The target is the IrrE N-terminal-like domain-containing protein from *Ethanoligenens harbinense*. The structures and outcomes below are all computed, and no experiment has confirmed any of them.

Target sequence: MTPLEYFLQKAADNGISVYELSLENIQSMIADLKDMDPAICLSSSGIFSSQEAAESMAHELGHFFTGTYYDSPYCANNRGKMEHQANIWMVKELLPVASIRKALKDGCREYWEIAEYCNCTEHLLETAIQIYRQKGLL
Starting binder sequence: MTEEEKKLLKELQPFVEKVFATGLNPSEEDMEKFRSEIPYLKDKTNEEMIEIAQEALKAMKKYEGKPLVKN

Computed backbone of the complex, before any changes:
């Protein structure tokens, strides 16, 4: 079971359609319009690995589950805070702090060692460590 | 879809991406920029432009989308 397969199944279990589109300026987006099922769109031109696709899926699912994709044109523009909440969800799902602690306990020291141990990208690991340090968990 | 519809969707695509990247809330500066750059939007209110982006996304998904759910 790959991470991408896991998140594709999680989307399916929640009635979320997943599509590829040739997105030019972003790697992914989620849309929850009144007249269609929620949809995650992944960039066919900007995503080149299953690891990148899984991270994009987890990020958009983070918006779905935290309710931080947009639902009103008149809400205050706090996009950075909404992205941070989606990233917190993604990190907790993909890289629980216990997984990082176990890698460290087992002797991993470099980012690439921890990422390999946890089967994640180094980008995801960097994001997770930043979040967990900010929360005082590392 | 017609060639005219394909051309319009291509013109709208950067605006559609901005709309959904900002959670249906692009800055007023971006709204004016796209209104000036995209002839179809020239005479539209902000509310009309957001509705157009939503309809454009539906069309992009229907016409150009490739579902990842296999079978």

## Step 1: position 64

The first substitution was p.Glu64Tyr, in the binder's third helix. Glu64 made only light contact with the target, at Glu20 and Leu21.

The modelled interface improved, and Tyr64 entered the working design. The new side chain met the same two target residues, just as lightly, while binder Pro67 no longer rested against target Tyr19. The contacts alone do not account for the gain. One plausible reason is charge: tyrosine removed a negative group from the neighborhood of the target's own Glu20.

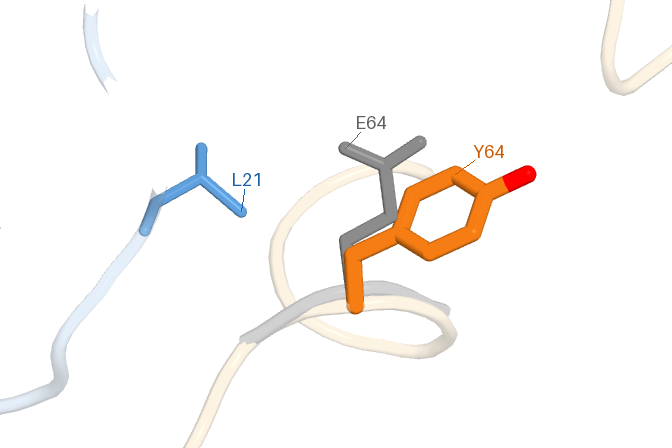
Close-up of p.Glu64Tyr near target Leu21, with the old side chain in gray, the new one in orange and the target's residue in blue. Only one of the repeated predictions is pictured each time, with dashes for its possible hydrogen bonds; the text goes by what most predictions agree on, which may be fewer bonds.

## Step 2: positions 17 and 21

Next came p.Glu17Ile/p.Ala21Pro, both in the binder's first helix. Glu17 was heavily engaged: it lay against target Leu23, Glu24 and Ile26, and its side chain hydrogen-bonded to the backbone of Glu24 and Asn25 and also to the side chain of Asn25. Ala21 only brushed target Ile26 and Arg79.

The modelled interface deteriorated greatly, so both original residues stayed. The prediction no longer placed the binder with any certainty, which leaves no new contacts to describe. Isoleucine's side chain cannot form hydrogen bonds, which may explain part of the loss, but the pair was tested together and the share due to proline is unknown.

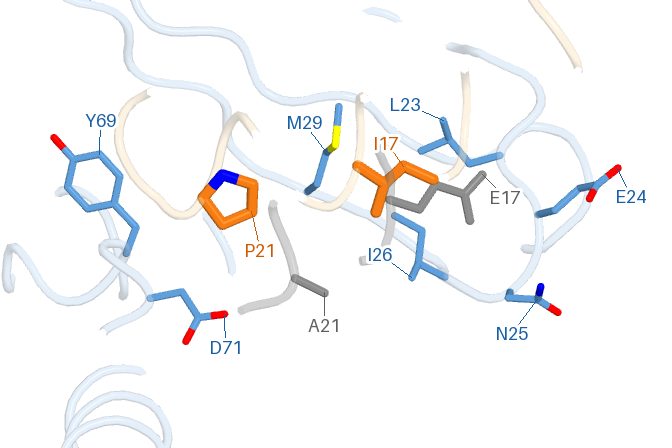
Close-up of p.Glu17Ile/p.Ala21Pro with target Leu23, Glu24, Asn25, Ile26, Met29, Tyr69 and Asp71.

## Step 3: position 17

Position 17 was then changed alone, by p.Glu17Asp. The residue being replaced was the same Glu17, with its hydrogen bonds to target Glu24 and Asn25 and its contacts with Leu23, Glu24 and Ile26.

Again the modelled interface deteriorated greatly, and Glu17 was retained. No reliable arrangement of the complex emerged. Aspartate keeps the negative charge but is one carbon shorter, so the likely inference is that charge alone is not enough here and that the length of glutamate matters too.

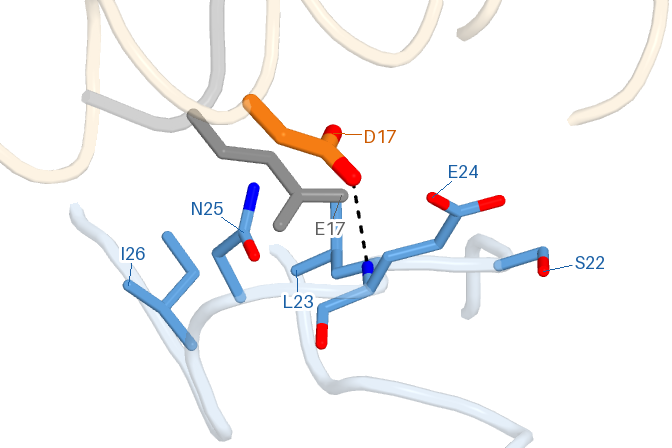
Close-up of p.Glu17Asp with target Ser22, Leu23, Glu24, Asn25 and Ile26.

## Step 4: positions 54 and 65

The substitutions were p.Gln54Phe/p.Gly65Lys. Gln54, in the third helix, rested against target Leu33. Gly65, in the loop that follows that helix, lightly touched target Tyr19, Glu20 and Leu21.

The modelled interface deteriorated greatly, and the working design kept Gln54 and Gly65. The binder's position on the target became uncertain, so no contacts explain the result. Nor can the blame be divided: phenylalanine is a larger, aromatic side chain, lysine puts a long charged one where there was none, and neither was tried separately.

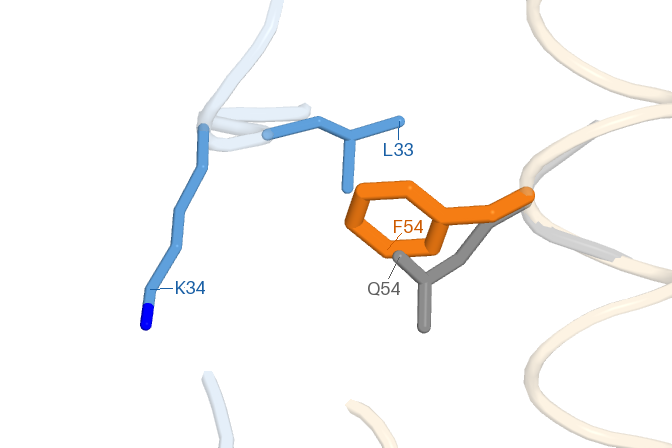
Close-up of p.Gln54Phe, laid onto the earlier design's pose, with target Leu33 and Lys34.

## Step 5: positions 60 and 71

Here the working design received p.Met60Ile/p.Asn71His. Met60, in the third helix, sat against target Leu21. Asn71, the binder's last residue, had no lasting contact with the target.

The modelled interface deteriorated, and neither substitution was carried forward. Ile60 still lay against Leu21, and His71 grazed target Glu5. Elsewhere, binder Lys61 gained a hydrogen bond to target Tyr19, and Pro67 settled against the same tyrosine. Nothing in these contacts explains the decline, and the pair leaves open which change caused it.

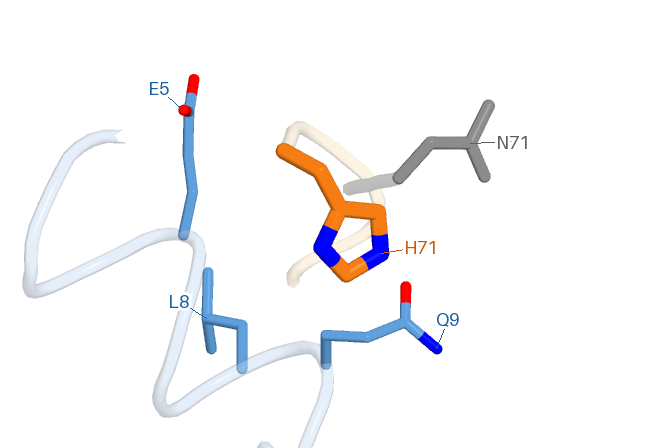
Close-up of p.Asn71His with target Glu5, Leu8 and Gln9.

## Step 6: position 13

The substitution p.Gln13Tyr fell in the first helix. Gln13 used its side chain to hydrogen-bond to the backbone of target Ser22.

The modelled interface deteriorated greatly, and Gln13 remained. The predicted pose was too uncertain to show what Tyr13 might touch. A likely factor is the exchange of a compact amide for a bulky aromatic ring at a spot where the amide had been making a polar contact.

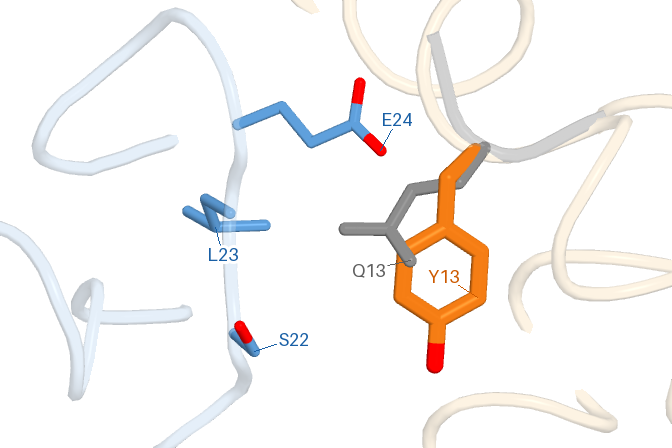
Close-up of p.Gln13Tyr with target Ser22, Leu23 and Glu24.

## Step 7: position 64

Position 64 was revisited with p.Tyr64Asp. Tyr64 made the same slight contacts with target Glu20 and Leu21 that Glu64 had made before it.

The modelled interface deteriorated, and Tyr64 stayed. Asp64 also touched Glu20 and Leu21 only lightly. Around it, binder Leu57 now lay against target Met29 and Pro67 against Tyr19, and binder Glu55 was no longer crowded by the like charge of target Asp35, but Met60 lost its contact with Leu21. With both acidic residues tested here ranking below tyrosine, a negative charge close to target Glu20 is the probable handicap.

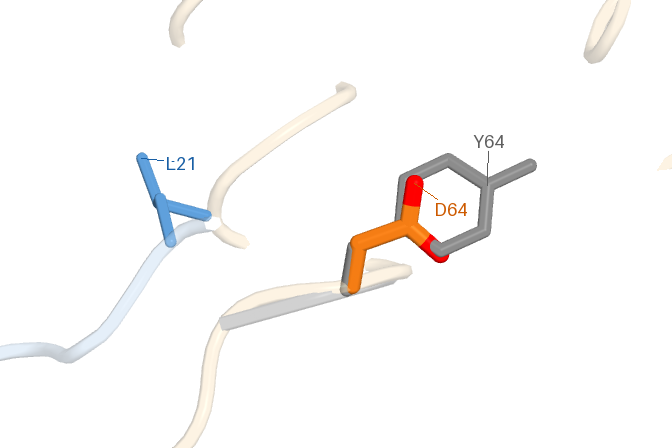
Close-up of p.Tyr64Asp with target Leu21.

## Step 8: positions 60 and 70

This step combined p.Met60Arg/p.Lys70Tyr. Met60 was in contact with target Leu21, whereas Lys70, near the binder's end, had no steady partner.

The modelled interface deteriorated greatly, leaving Met60 and Lys70 in place. The prediction lost its confidence in how the two proteins met. Arginine places a charge where a nonpolar side chain had faced leucine, a plausible source of trouble, though the effect of Tyr70 was not isolated.

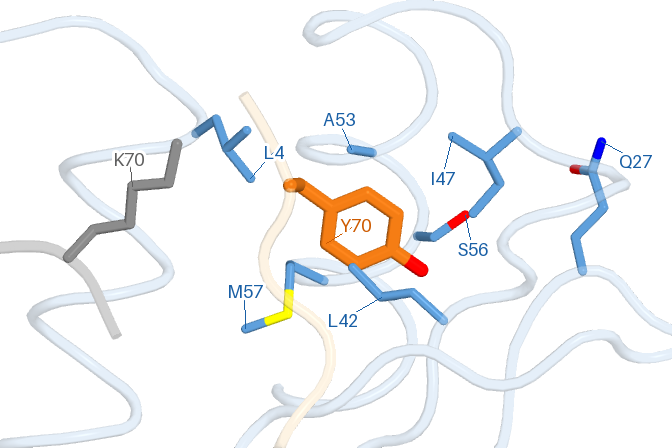
Close-up of p.Lys70Tyr, laid onto the earlier design's pose, with target Leu4, Gln27, Leu42, Ile47, Ala53, Ser56 and Met57.

## Step 9: positions 57 and 61

Two third-helix residues changed together: p.Leu57Met/p.Lys61Gln. Leu57 lightly touched target Tyr19, Met29 and Ala31. Lys61 lay along target Tyr19, Met36 and Ala39.

The modelled interface deteriorated, and the working design held on to Leu57 and Lys61. Met57 made firmer contact, with target Met29 and Cys41, while Gln61 kept only Tyr19. Binder Pro67 also reached Tyr19, and Glu55 moved out of range of target Asp35. These gains and losses do not settle the cause, and the two substitutions were not separated.

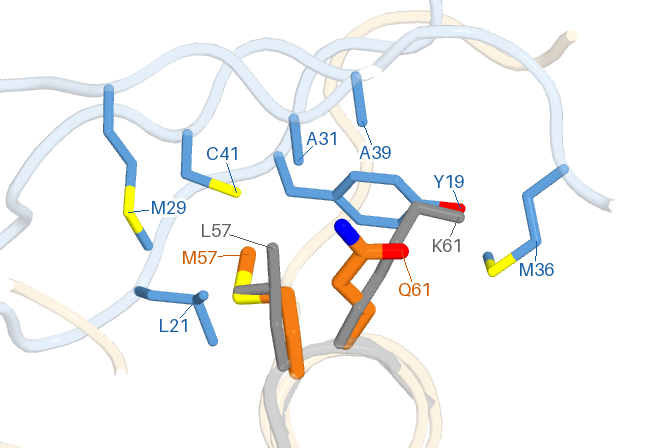
Close-up of p.Leu57Met/p.Lys61Gln with target Tyr19, Leu21, Met29, Ala31, Met36, Ala39 and Cys41.

## Step 10: position 57

Position 57 was next tested by itself, with p.Leu57His. As before, Leu57 made light contact with target Tyr19, Met29 and Ala31.

The modelled interface deteriorated greatly, and Leu57 was kept. No dependable pose remained from which to read new contacts. Histidine is far more polar than leucine, which probably suits this largely nonpolar patch poorly.

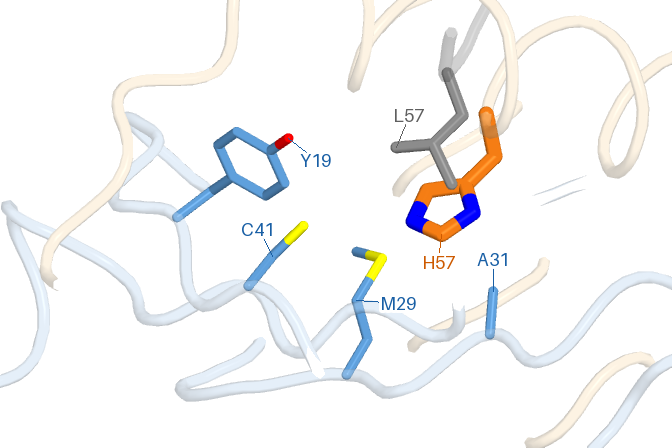
Close-up of p.Leu57His with target Tyr19, Met29, Ala31 and Cys41.

## Step 11: positions 23 and 24

The loop after the first helix received p.Gly23Gln/p.Leu24Phe. Gly23 shared a backbone-to-backbone hydrogen bond with target Asp71, and Leu24 sat against target Tyr70.

The modelled interface improved, and both substitutions joined the working design. Gln23 hydrogen-bonded to target His63 and lay against His63, Thr68, Tyr69 and Met82. Phe24 moved its contact to Asp71, and binder Ala21 came up against target Ile26. Glycine has no side chain to offer, so Gln23's new contacts are a reasonable explanation, but the pair does not prove that Phe24 helped.

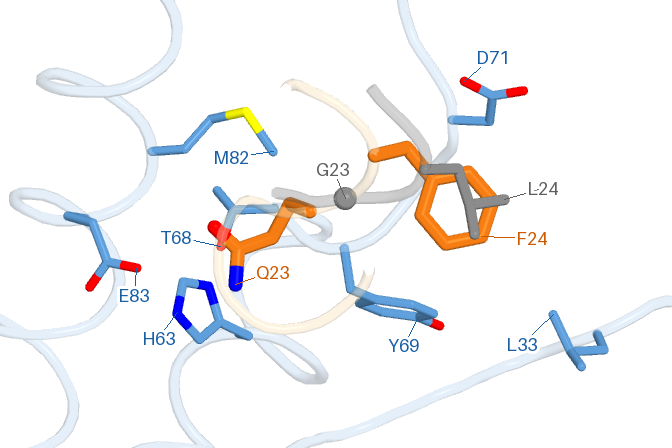
Close-up of p.Gly23Gln/p.Leu24Phe with target Leu33, His63, Thr68, Tyr69, Asp71, Met82 and Glu83.

## Step 12: positions 20 and 21

The first helix was altered by p.Phe20Thr/p.Ala21Phe. Phe20 covered target Met29, Ala31 and Leu33, and Ala21 rested on target Ile26.

The modelled interface deteriorated, so Phe20 and Ala21 stayed. Thr20 kept only Met29, and Phe21 merely skimmed target Arg79. Binder Phe24 gained Leu33, but Thr22 lost Arg79 and Gln23 lost both its hydrogen bond and its packing with His63. Threonine is smaller and more polar than phenylalanine, which may have left the nonpolar patch poorly covered. The effect of Phe21 cannot be told apart.

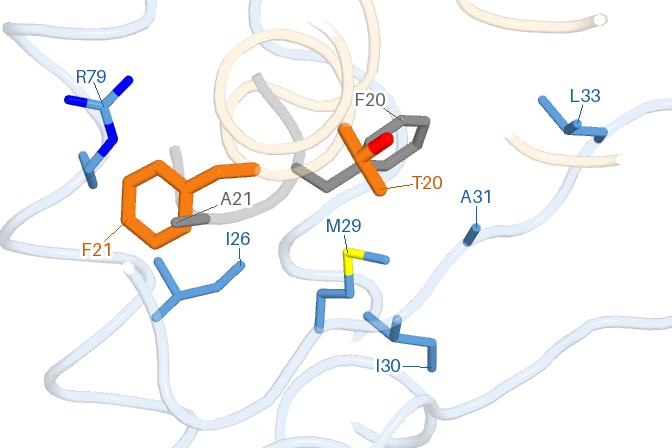
Close-up of p.Phe20Thr/p.Ala21Phe with target Ile26, Met29, Ile30, Ala31, Leu33 and Arg79.

## Step 13: position 61

The substitution was p.Lys61Leu. Lys61, in the third helix, lay against target Tyr19, Met36 and Ala39.

The modelled interface improved, and Leu61 was carried forward. It kept Tyr19 but gave up Met36 and Ala39. In other places binder Asn25 met target Ala76, Leu57 met Leu33, and Pro67 met Tyr19. An uncharged, nonpolar side chain probably fits better beside Tyr19 and its nonpolar neighbors, even with fewer direct partners.

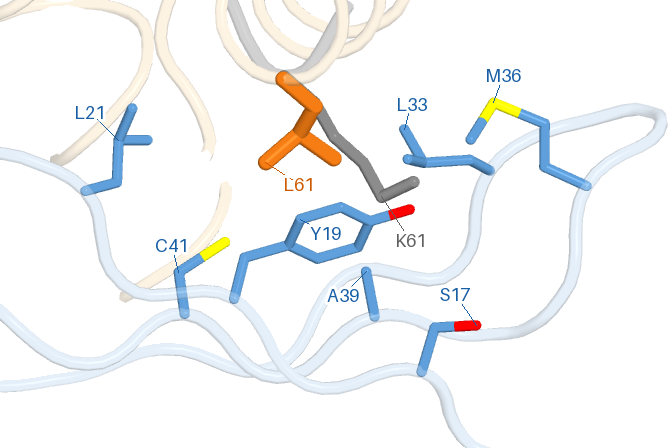
Close-up of p.Lys61Leu with target Ser17, Tyr19, Leu21, Leu33, Met36, Ala39 and Cys41.

## Step 14: position 67

In the binder's short strand, p.Pro67Ile replaced a proline that rested against target Tyr19.

The modelled interface improved, and Ile67 became part of the working design. It stayed against Tyr19. Farther along the strand, binder Val69 now contacted target Ala12 and paired with Val18 through a backbone-to-backbone hydrogen bond, while Asn71 touched Gly15. Isoleucine's larger nonpolar side chain may cover the tyrosine better; how that relates to the changes farther along is not clear.

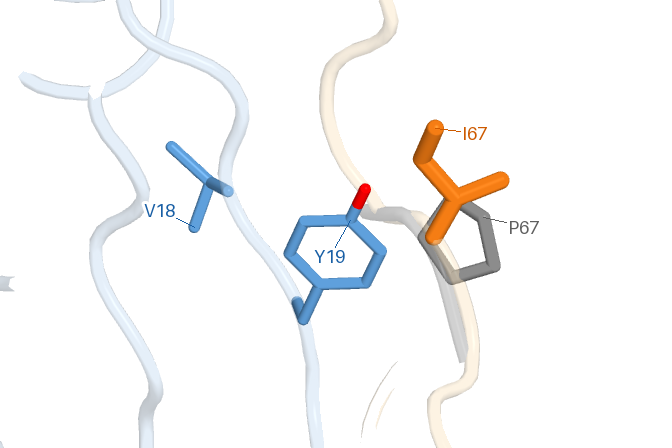
Close-up of p.Pro67Ile with target Val18 and Tyr19.

## Step 15: positions 18 and 24

The pair p.Lys18Asn/p.Phe24Leu came next. Lys18, in the first helix, had no steady contact with the target. Phe24 now touched target Asp32, Tyr69 and Asp71 only lightly.

The modelled interface improved, and both substitutions were adopted, returning position 24 to its original leucine. Leu24 lay against target Tyr70, as it had at the outset, while Asn18 still had no steady contact. Binder Asn25 gained a side-chain hydrogen bond to the backbone of Cys75, and Leu61 reached Cys41; Glu17 lost its bond to the side chain of target Asn25. The smaller leucine may simply fit this spot better, though any part played by Asn18 is unresolved.

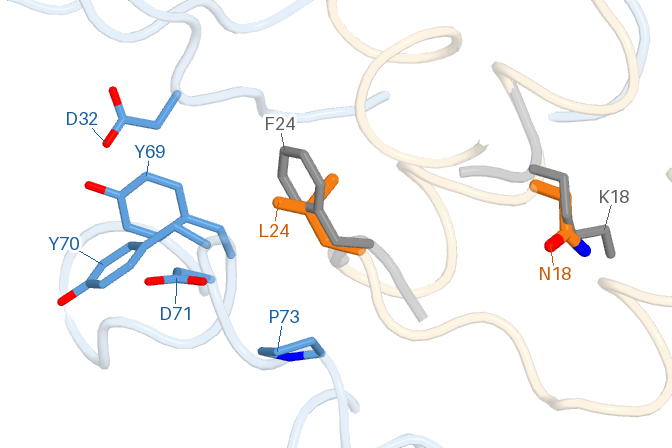
Close-up of p.Lys18Asn/p.Phe24Leu with target Asp32, Tyr69, Tyr70, Asp71 and Pro73.

## Step 16: positions 26 and 67

The substitutions were p.Pro26Glu/p.Ile67Val. Pro26, in the loop after the first helix, lightly touched target Arg79, and Ile67 lay against target Tyr19.

The modelled interface deteriorated, and the working design retained Pro26 and Ile67. Glu26 sat against target Pro73, and Val67 still met Tyr19. Binder Glu51 formed a salt bridge with target Lys34. Thr22 exchanged Arg79 for contact and a hydrogen bond with His63, while Gln23 lost its own contact and hydrogen bond there. The contacts point both ways, and the pair does not reveal which substitution did the harm.

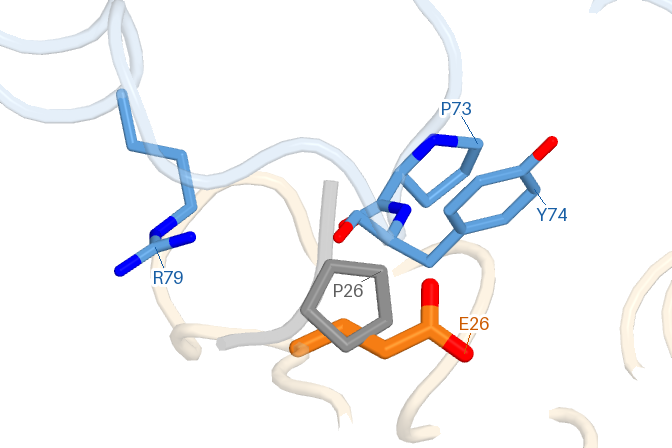
Close-up of p.Pro26Glu with target Pro73, Tyr74 and Arg79.

## Step 17: position 68

The substitution p.Leu68Thr fell in the binder's strand. Leu68 shared a backbone-to-backbone hydrogen bond with target Val18, and its side chain lay against Val18, Tyr19 and Glu20.

The modelled interface deteriorated, and Leu68 was kept. Thr68 preserved the backbone hydrogen bond but touched only Val18, and binder Gln23 lost its hydrogen bond to His63. The smaller, more polar side chain probably gave up useful nonpolar coverage.

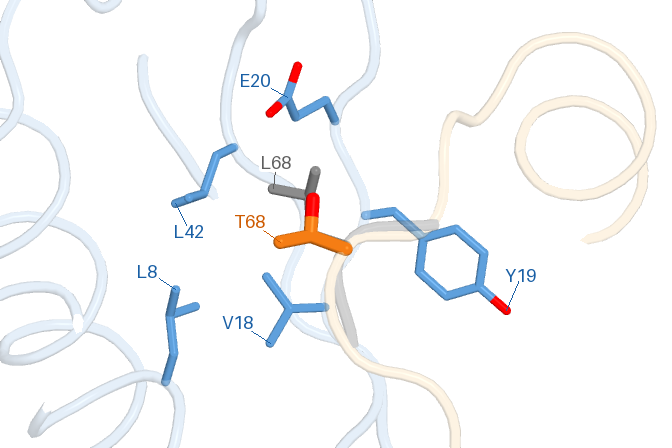
Close-up of p.Leu68Thr with target Leu8, Val18, Tyr19, Glu20 and Leu42.

## The resulting design

The best design overall was the one reached at step 15. It differs from the start by p.Lys18Asn/p.Gly23Gln/p.Lys61Leu/p.Glu64Tyr/p.Pro67Ile, and its modelled interface improved greatly over the starting one.

Final binder sequence: MTEEEKKLLKELQPFVENVFATQLNPSEEDMEKFRSEIPYLKDKTNEEMIEIAQEALKAMLKYYGKILVKN

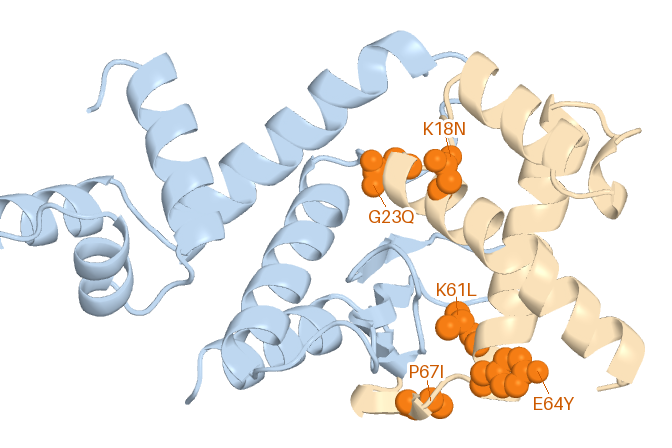
The whole final complex, with the target in pale blue, the binder in pale orange and the side chains that differ from the start as orange spheres.

## What this target wants from a binder

The predictions favor a first helix that combines exact polar contacts with nonpolar cover. Position 17 calls for glutamate, whose side chain bonds to the backbone of target Glu24 and Asn25; even aspartate was heavily penalized. Position 13 favors glutamine, facing the backbone of Ser22, over tyrosine. Position 20 appears to want a large nonpolar residue over Met29, Ala31 and Leu33, although its replacement was tested only alongside another change.

In the following loop, glutamine at 23 seems useful for reaching His63, Thr68, Tyr69 and Met82, and leucine at 24 suits Tyr70. Both lessons come from paired substitutions and remain tentative.

On the third helix, leucine is favored at 57 and 61, near Tyr19, Met29, Leu33 and Cys41. Histidine at 57 was strongly disfavored. At 64, tyrosine is preferred to either acidic residue beside target Glu20. Methionine at 60 should be left alone unless a change is tested singly, since both pairs that altered it did worse.

The strand favors isoleucine over proline at 67, against Tyr19, and leucine over threonine at 68, where backbone pairing with Val18 was not enough by itself. Above all, the predictions advise against shortening Glu17, adding negative charge near Glu20, or placing small or polar side chains over the nonpolar patches.